# Designing a minibinder for an actinomycete reductase-like protein

The target is a coenzyme F420-dependent N5,N10-methylene tetrahydromethanopterin reductase-like protein from Actinomycetes.

Target sequence: MGQSAAPGATPPSVLVSAVGPAMLRIAGELADGTVTVWTTPETVADYIGPTLTRAASAAGRPVPRIVATVVASVTADVGGVRQQVADQMGFAAQFASYRSMFDRQRMSGLHETVVAGDETAVARAVRRYAAAGVTELLVSPVGSEKDVMRTIGLLASVRDET

Starting binder: MKIRLPSKSKPRSNAELDDNNILRVYDLDGELLFEADISDDADEADGVYVFDPDDDEEYISSYSLSDLRR

Structure prediction before any mutation:
């Protein structure tokens, strides 16, 4: 066991980005959880969460953290934003594990995971991640400058109105 | 569920991957937290992240496994 931060401080969490079952097992057995990207709430609920939790429980570890990274846009131009993401980030989806993930999700590419629409649609999608067991959502706003500002505003509102 | 926006990255050398596919992850003081054999199922898209749970704006150091092999 290594030393933690200064006395009285909470030590940093160590998460393992895990797409496949072996790395998810490591994330649950040995780390504090996982960070995922290009995944849907359904994939978290049906695959990532159960696999991670089973591994952590078998190792006698606490309930793991699930951090989901999503690209989001409050925008009138959903197709345009998704195409922009496909053009700018599509090379990342060429890894074999991501192909398996998209097959699991019945998607052709990472751009289909973009959370886009009006404020109501984006807020609904955020709630689906919470219901799926995501403990922390990291949101990268994209789109026009106006879309980005609308997205940031919505996320602040959703976070603060409880 | 917490909602966060990504903040600026601070690259830190907190993980190693050796020629035998043993992943070693260290804390910020350099002490080994764990090691694991990832030979069977590791993918270049996988990685290691460190979060500071007390800093809502500090995002993790992140490293893909391909970055660690170089």
């Amino acid at each position: 066991m290594g030393q933690s931060a200064a006395p009285g401080a909470t030590p940093p969490s160590v998460l393992v980005s895990a797409v496949g079952p072996a790395m998810l097992r490591i994330a649950g057995e040995l780390a504090d959880g996982t960070v995922t990207v290009w995944t849907t709430p359904e994939t978290v609920a049906d695959y990532i969460g159960p696999t991670l939790t089973r591994a952590a429980s078998a190792a006698g570890r606490p309930v793991p953290r699930i951090v989901a990274t999503v690209v989001a846009s409050v925008t009138a131009d959903v197709g345009g934003v998704r195409q922009q993401v496909a053009d700018q980030m599509g090379f990342a989806a060429q890894f074999a594990s991501y192909r398996s993930m998209f097959d699991r999700q019945r998607m052709s590419g990472l751009h289909e995971t973009v959370v886009a629409g009006d404020e109501t649609a984006v807020a609904r999608a955020v709630r689906r991640y919470a219901a799926a067991g995501v403990t922390e959502l990291l949101v990268s706003p994209v789109g026009s400058e106006k879309d980005v500002m609308r997205t940031i505003g919505l996320l602040a509102s959703v976070r603060d109105e409880t | 569920m917490k909602i966060r926006l990504p903040s600026k990255s601070k690259p830190r050398s907190n993980a190693e991957l050796d020629d035998n596919n043993i992943l070693r992850v260290y804390d910020l003081d350099g002490e080994l937290l764990f090691e694991a054999d990832i030979s069977d199922d590791a993918d270049e898209a996988d990685g290691v992240y460190v979060f500071d749970p007390d800093d809502d704006e500090e995002y993790i150091s992140s490293y893909s496994l391909s970055d660690l092999r170089r």

All structures and binding outcomes here are computed, not measured.

## Round 1

Problem: Valine goes in place of binder Ile3, a strand residue touching target Val126 and Val158. Claim: the variant is predicted to bind better. Agree or disagree?

Solution: Disagree; it is about equal, so the starting design remains the running best. Valine only grazes this hydrophobic patch, suggesting that isoleucine's extra carbon contributes little.

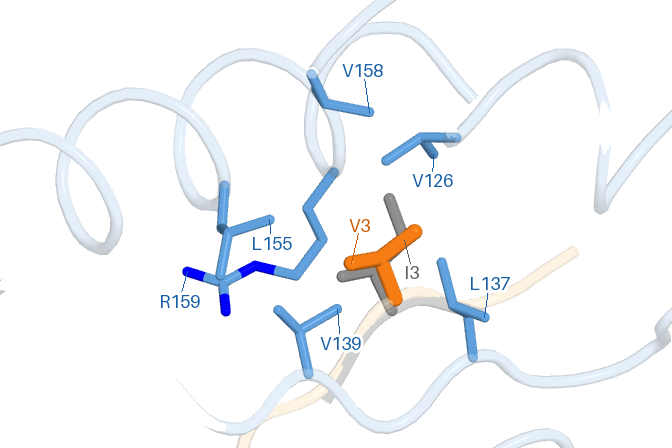
Valine in place of binder Ile3 near target Val126 and Val158, with old side chains gray, new ones orange and target residues blue. Only one of the repeated predictions is pictured each time, with dashes for its possible hydrogen bonds; the description keeps to bonds found in a majority of the models.

## Round 2

Problem: The binder takes phenylalanine in place of Leu5 (touching target Pro141 and Ile152), valine in place of Asp43 (hydrogen-bonded to target Ser97), serine in place of Phe51 (against target Leu15 and Val35) and tyrosine in place of Leu65 (grazing target Met23). Is this affinity-enhancing, affinity-reducing or affinity-neutral?

Solution: Affinity-enhancing, by prediction; all four edits enter the running best. Phe5 additionally reaches target Val139 and Leu155, Tyr65 rests on target Met23, and Ser51 hydrogen-bonds to target Arg65, while Val43 gives up its predecessor's hydrogen bonds. Fuller hydrophobic packing may help, but no edit is isolated.

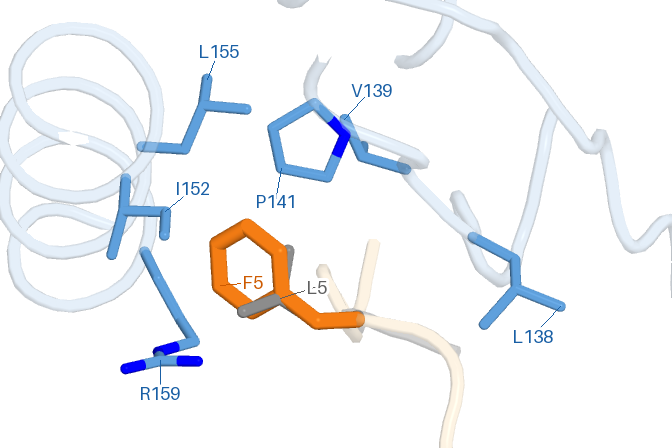
Phenylalanine in place of binder Leu5, with target Val139, Pro141, Ile152 and Leu155.

## Round 3

Problem: The binder takes tyrosine in place of Lys2, which lies against target Glu136, and histidine in place of Arg4, which salt-bridges to it. Is association disrupted?

Solution: Yes, predicted binding weakens, and both edits are dropped. Backbone pairing survives, but His4 offers only a hydrogen bond to the glutamate. Losing positive charge beside it is a plausible cause.

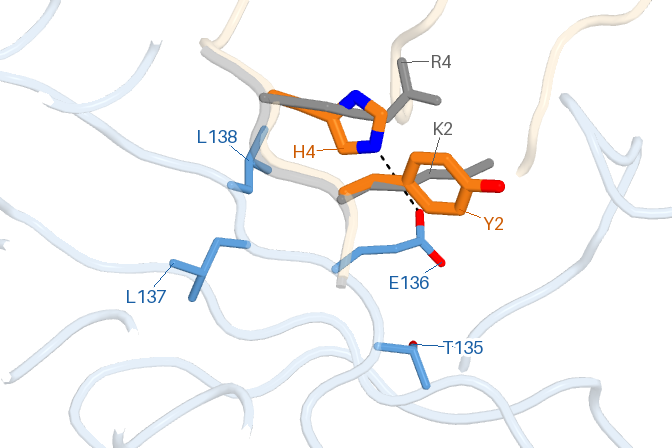
Tyrosine and histidine in place of binder Lys2 and Arg4, near target Glu136.

## Round 4

Problem: The binder takes tyrosine in place of Phe5 (in the target's Val139–Leu155 patch), glutamate in place of Phe34 (against target Val14, Val16, Ile26, Leu30 and Ala31), histidine in place of Ile38 (touching target Met23) and asparagine in place of Asp41 (hydrogen-bonded to target Ala22's backbone). Does complementarity improve?

Solution: No, predicted binding is far worse, and the set is discarded. No reliable complex emerges. Burying glutamate among hydrophobic residues is one suspect.

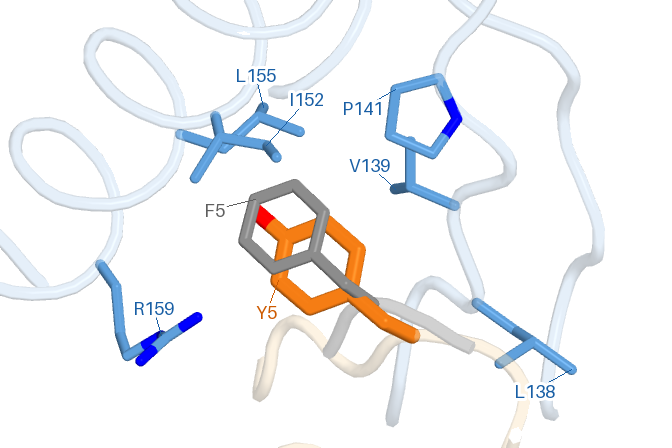
Tyrosine in place of binder Phe5, with target Val139, Pro141, Ile152 and Leu155.

## Round 5

Problem: The binder takes isoleucine in place of Met1, nestled among target Val126, Tyr129, Ala130, Val134 and Leu137, and tyrosine in place of Asp41, beside target Ala22. Is binding lost?

Solution: Yes, predicted binding declines sharply, and neither edit stays. The model cannot place the binder with confidence. Branched isoleucine may fit the pocket poorly, or tyrosine may crowd the loop.

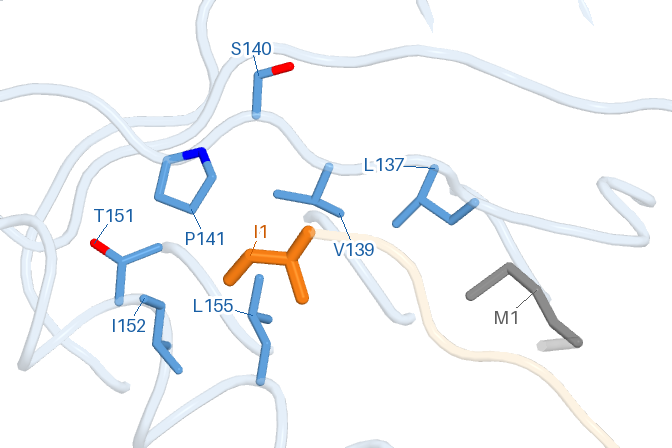
Isoleucine in place of binder Met1, laid onto the earlier pose, with target Leu137, Val139, Pro141 and Leu155.

## Round 6

Problem: Serine goes in place of binder Gly47, whose backbone hydrogen-bonds to target Ser17. Is binding preserved, improved or reduced?

Solution: Preserved in the prediction, so the running best stands. The same hydrogen bonds form, probably because they need only the binder's backbone.

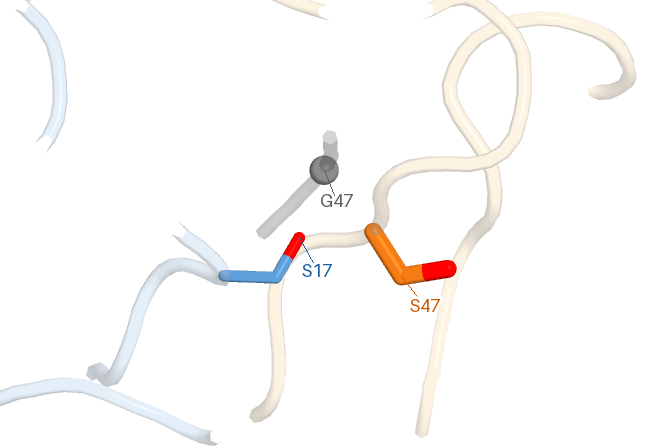
Serine in place of binder Gly47, beside target Ser17.

## Round 7

Problem: Phenylalanine goes in place of binder Ser51, which pairs with target Ser13 and hydrogen-bonds to target Arg65. Claim: this variant should beat the running best. Agree or disagree?

Solution: Disagree; predicted binding is about equal, and serine stays. The ring keeps the backbone pairing and swaps the arginine bond for contact with target Leu15, apparently an even trade.

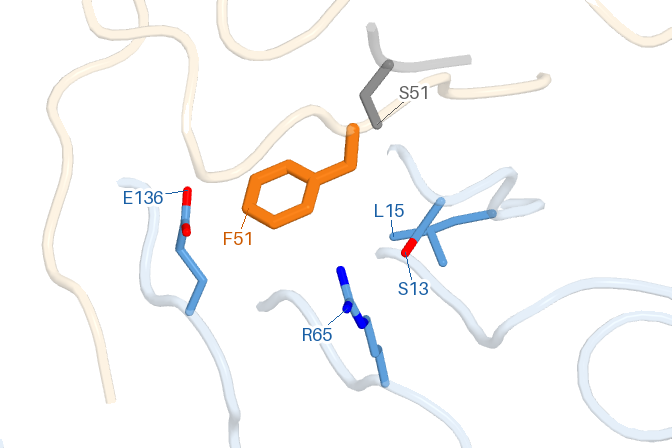
Phenylalanine in place of binder Ser51, with target Ser13, Leu15 and Arg65.

## Round 8

Problem: The binder takes alanine in place of Pro6 (touching target Val139 and Ser140), histidine in place of Phe34 (in the target's Val14–Leu30 patch), arginine in place of Glu35 (grazing target Leu30) and lysine in place of Asp54 (hydrogen-bonded to target Thr10). Does this enhance affinity, reduce it or leave it alone?

Solution: Predicted affinity falls steeply, and the set is dropped. No trustworthy pose results. A polar residue at binder position 34 is again suspect, though any of these edits could contribute.

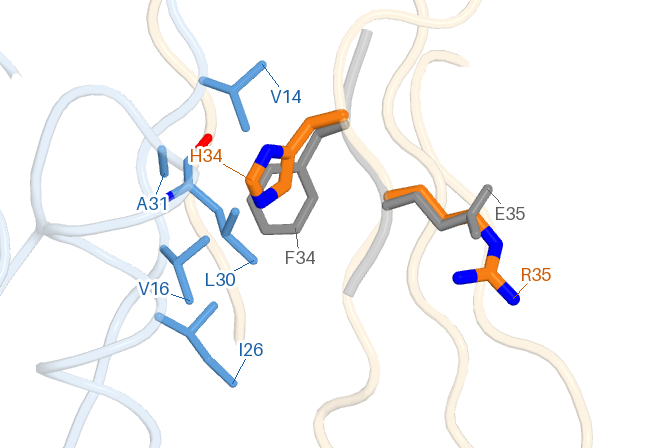
Histidine and arginine in place of binder Phe34 and Glu35, laid onto the earlier pose, with target Val14, Ile26 and Leu30.

## Round 9

Problem: The binder takes phenylalanine in place of Met1, in the pocket by target Tyr129, and leucine in place of Phe5, against target Val139, Pro141, Ile152 and Leu155. Is association disrupted?

Solution: Yes, modelled binding worsens, so neither is kept. Phe1 misses target Tyr129, Thr135 and Glu136, while Leu5 retains only target Pro141. Both sites appear less well filled.

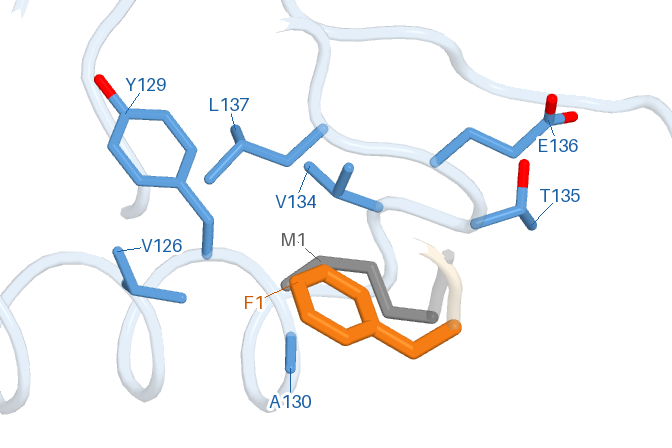
Phenylalanine in place of binder Met1, with target Val126, Tyr129, Ala130 and Leu137.

## Round 10

Problem: The binder takes valine in place of Ile3 (touching target Val158 and Arg159), leucine in place of Arg4 (salt-bridged to target Glu136), valine in place of Phe34 (in the target's Val14–Leu30 patch) and glutamate in place of Tyr49 (against target Val35). Does complementarity improve?

Solution: No, predicted binding worsens, and the running best stands. Leu4 touches target Leu138 but forms no salt bridge, Val34 misses target Val16 and Ile26, and Val3 loses target Val158. Glu49 keeps its predecessor's contacts. Val3 alone was neutral earlier, so the other edits are likelier causes.

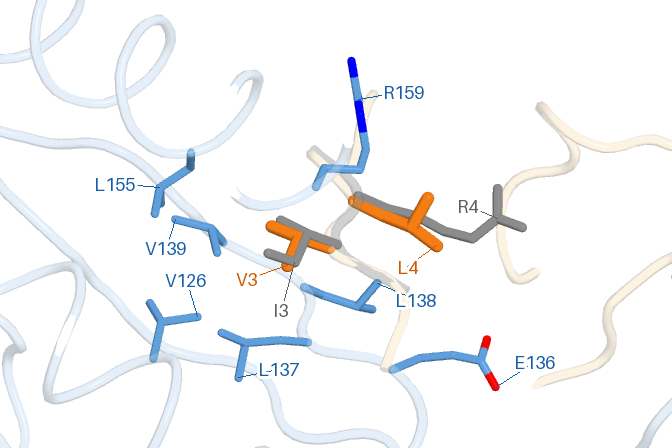
Valine and leucine in place of binder Ile3 and Arg4, with target Glu136, Leu138 and Arg159.

## Round 11

Problem: The binder takes lysine in place of Asp40, which grazes target Ala22, and proline in place of Val48, a strand residue skimming target Val14, Leu15 and Val16. Is binding lost?

Solution: Yes, it is predicted to be far weaker, and both edits are discarded. No dependable pose is found. Proline lacks a backbone NH and may distort the pairing strand, though the charge reversal could also matter.

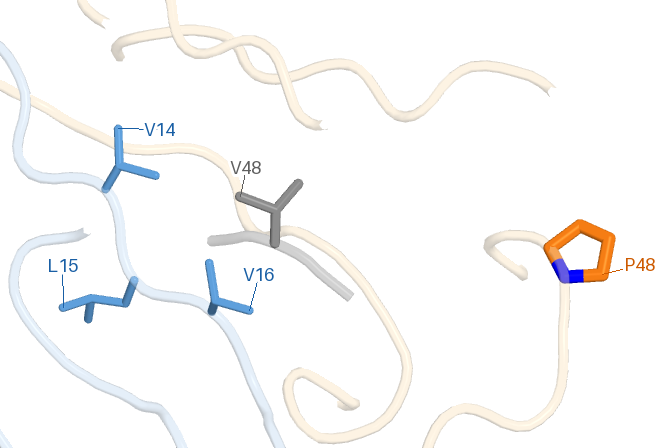
Proline in place of binder Val48, laid onto the earlier pose, beside target Val14, Leu15 and Val16.

## Round 12

Problem: The binder takes methionine in place of Phe34, in the target's Val14–Leu30 patch, and phenylalanine in place of Ser51, hydrogen-bonded to target Arg65. Is binding preserved, improved or reduced?

Solution: Improved, as modelled; both edits join the running best. Met34 touches target Val14, Leu30 and Ala31, and Phe51 covers target Leu15, Val35, Arg65 and Val67. Binder Glu58 gains a salt bridge to that arginine. Phe51 alone was neutral, so the gain probably needs flexible methionine, by itself or in combination.

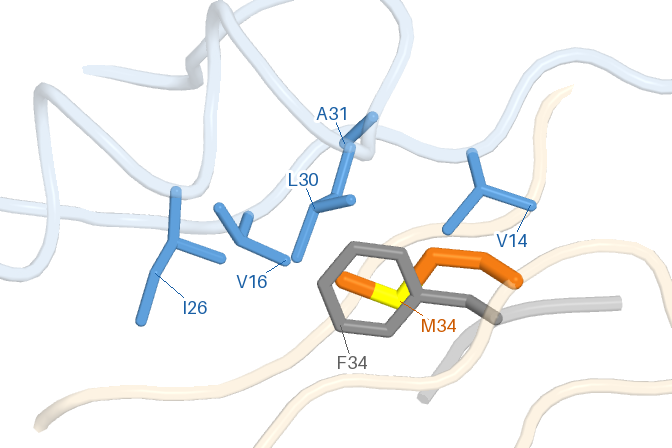
Methionine in place of binder Phe34, with target Val14, Leu30 and Ala31.

## Round 13

Problem: The binder takes leucine in place of Phe5, in the target's Val139–Leu155 patch, and alanine in place of Asp41, against target Gly20, Ala22 and Met23. Claim: this binds better than the running best. Agree or disagree?

Solution: Disagree; it is predicted to bind worse and is dropped. Leu5 misses target Val139 and Leu155, and Ala41 keeps only target Met23. Either loss of packing could be responsible.

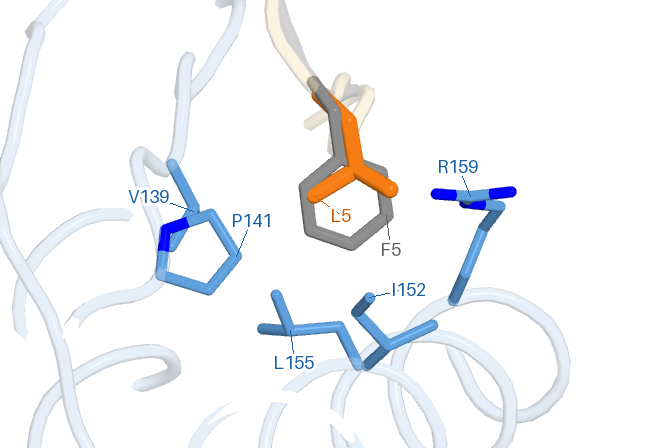
Leucine in place of binder Phe5, with target Val139, Pro141, Ile152 and Leu155.

## Round 14

Problem: Glutamate goes in place of binder Asp52, a strand residue touching target Pro12. Is this affinity-enhancing, affinity-reducing or affinity-neutral?

Solution: The prediction is affinity-enhancing, giving a new running best. Glu52 touches the same proline, so its contacts do not explain the gain. Glutamate's greater tolerance for strand geometry may help.

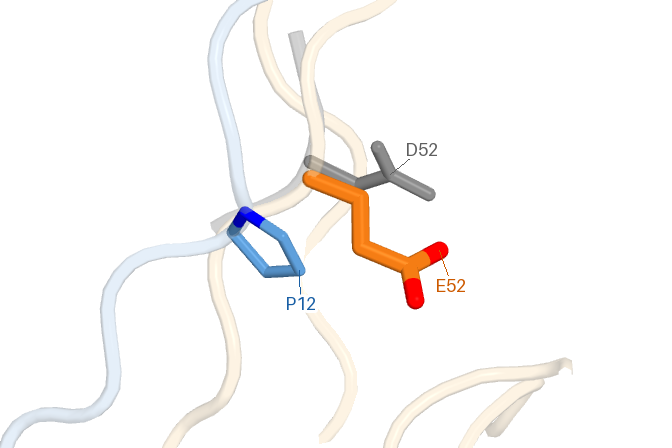
Glutamate in place of binder Asp52, beside target Pro12.

## Round 15

Problem: Proline goes in place of binder Val50, a strand residue grazing target Pro12 and Ser13. Is association disrupted?

Solution: Yes, severely in the prediction, so valine stays. The binder shifts, and Pro50 makes no stable target contact. As in round 11, proline probably distorts this strand.

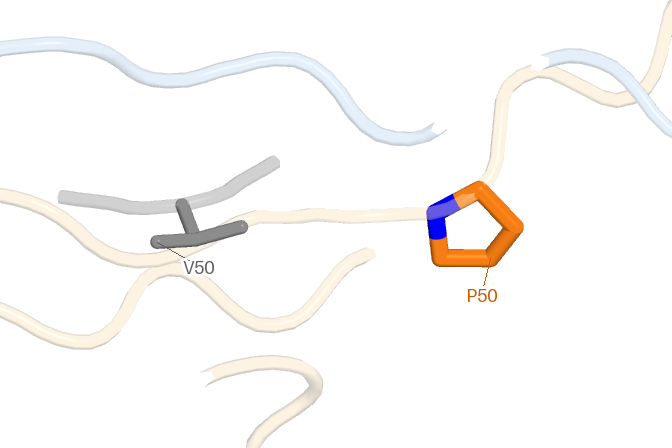
Proline in place of binder Val50, with the old binder laid onto the new pose and no target residue close enough to draw.

## Round 16

Problem: Glutamate goes in place of binder Ile3, which touches target Arg159. Does complementarity improve?

Solution: No, predicted binding worsens, and isoleucine stays. Glu3 touches target Leu137 and makes a backbone hydrogen bond with target Arg159, but no salt bridge. Since valine was tolerated, the likely cost is charge in hydrophobic surroundings.

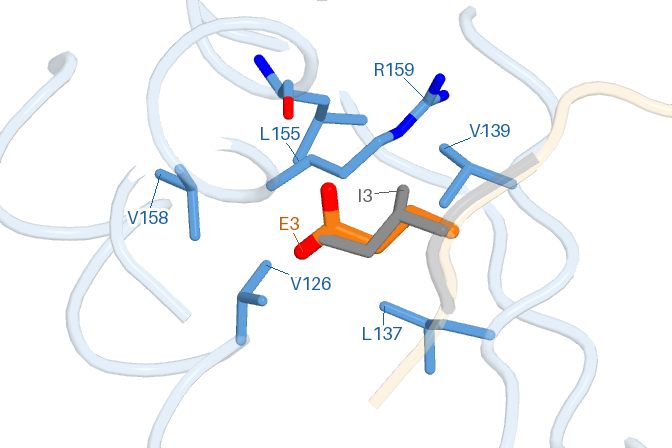
Glutamate in place of binder Ile3, with target Leu137, Val158 and Arg159.

## Round 17

Problem: Methionine goes in place of binder Ile38, a loop residue against target Met23. Is binding lost?

Solution: Predicted binding declines, so the edit is dropped. Met38 keeps that contact, but binder Ala36, Asp40 and Asp41 lose theirs with target Ile26, Ala22 and Gly20, respectively. Isoleucine may hold the loop in better shape.

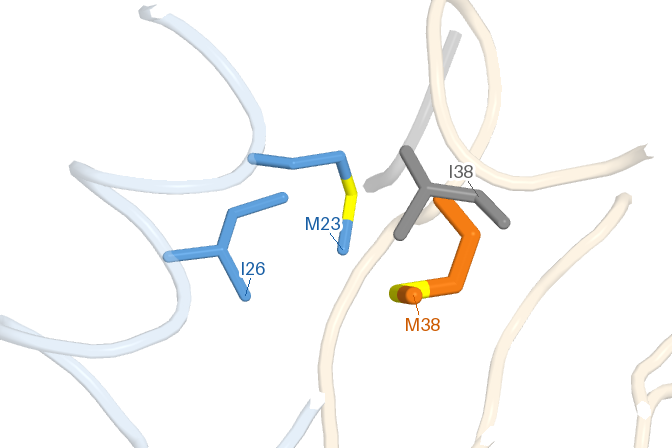
Methionine in place of binder Ile38, with target Met23 and Ile26.

## What this target wants

The best design comes from round 14. It has a confidently modelled interface and is predicted to bind far better than the start, carrying Phe5, Met34, Val43, Glu52 and Tyr65, with Phe51 restored.

Final binder: MKIRFPSKSKPRSNAELDDNNILRVYDLDGELLMEADISDDAVEADGVYVFEPDDDEEYISSYSYSDLRR

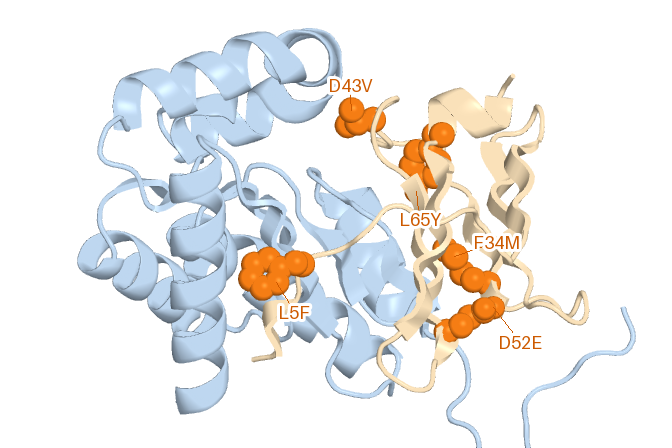
The final complex, with the target pale blue, the binder pale orange and side chains that differ from the start as orange spheres.

The predictions favor backbone pairing at two sites: binder residues 2 and 4 with target Thr135, Leu137 and Val139, and binder residues 47, 49 and 51 with target Ser17, Leu15 and Ser13.

Around that framework, they favor binder Met1 in the pocket by target Tyr129, Arg4 against target Glu136, Phe5 by target Ile152 and Leu155, Met34 by target Val14 and Leu30, and Ile38 and Asp41 near target Met23. Binder position 3 suits isoleucine or valine, 47 accepts glycine or serine, 51 works as phenylalanine alongside Met34, and 52 prefers glutamate to aspartate.

They disfavor proline in the binder's 47–51 strand and negative charge at its position 3. Polar residues at binder position 34 and loss of Arg4 also look unfavorable, though those were tested only alongside other edits.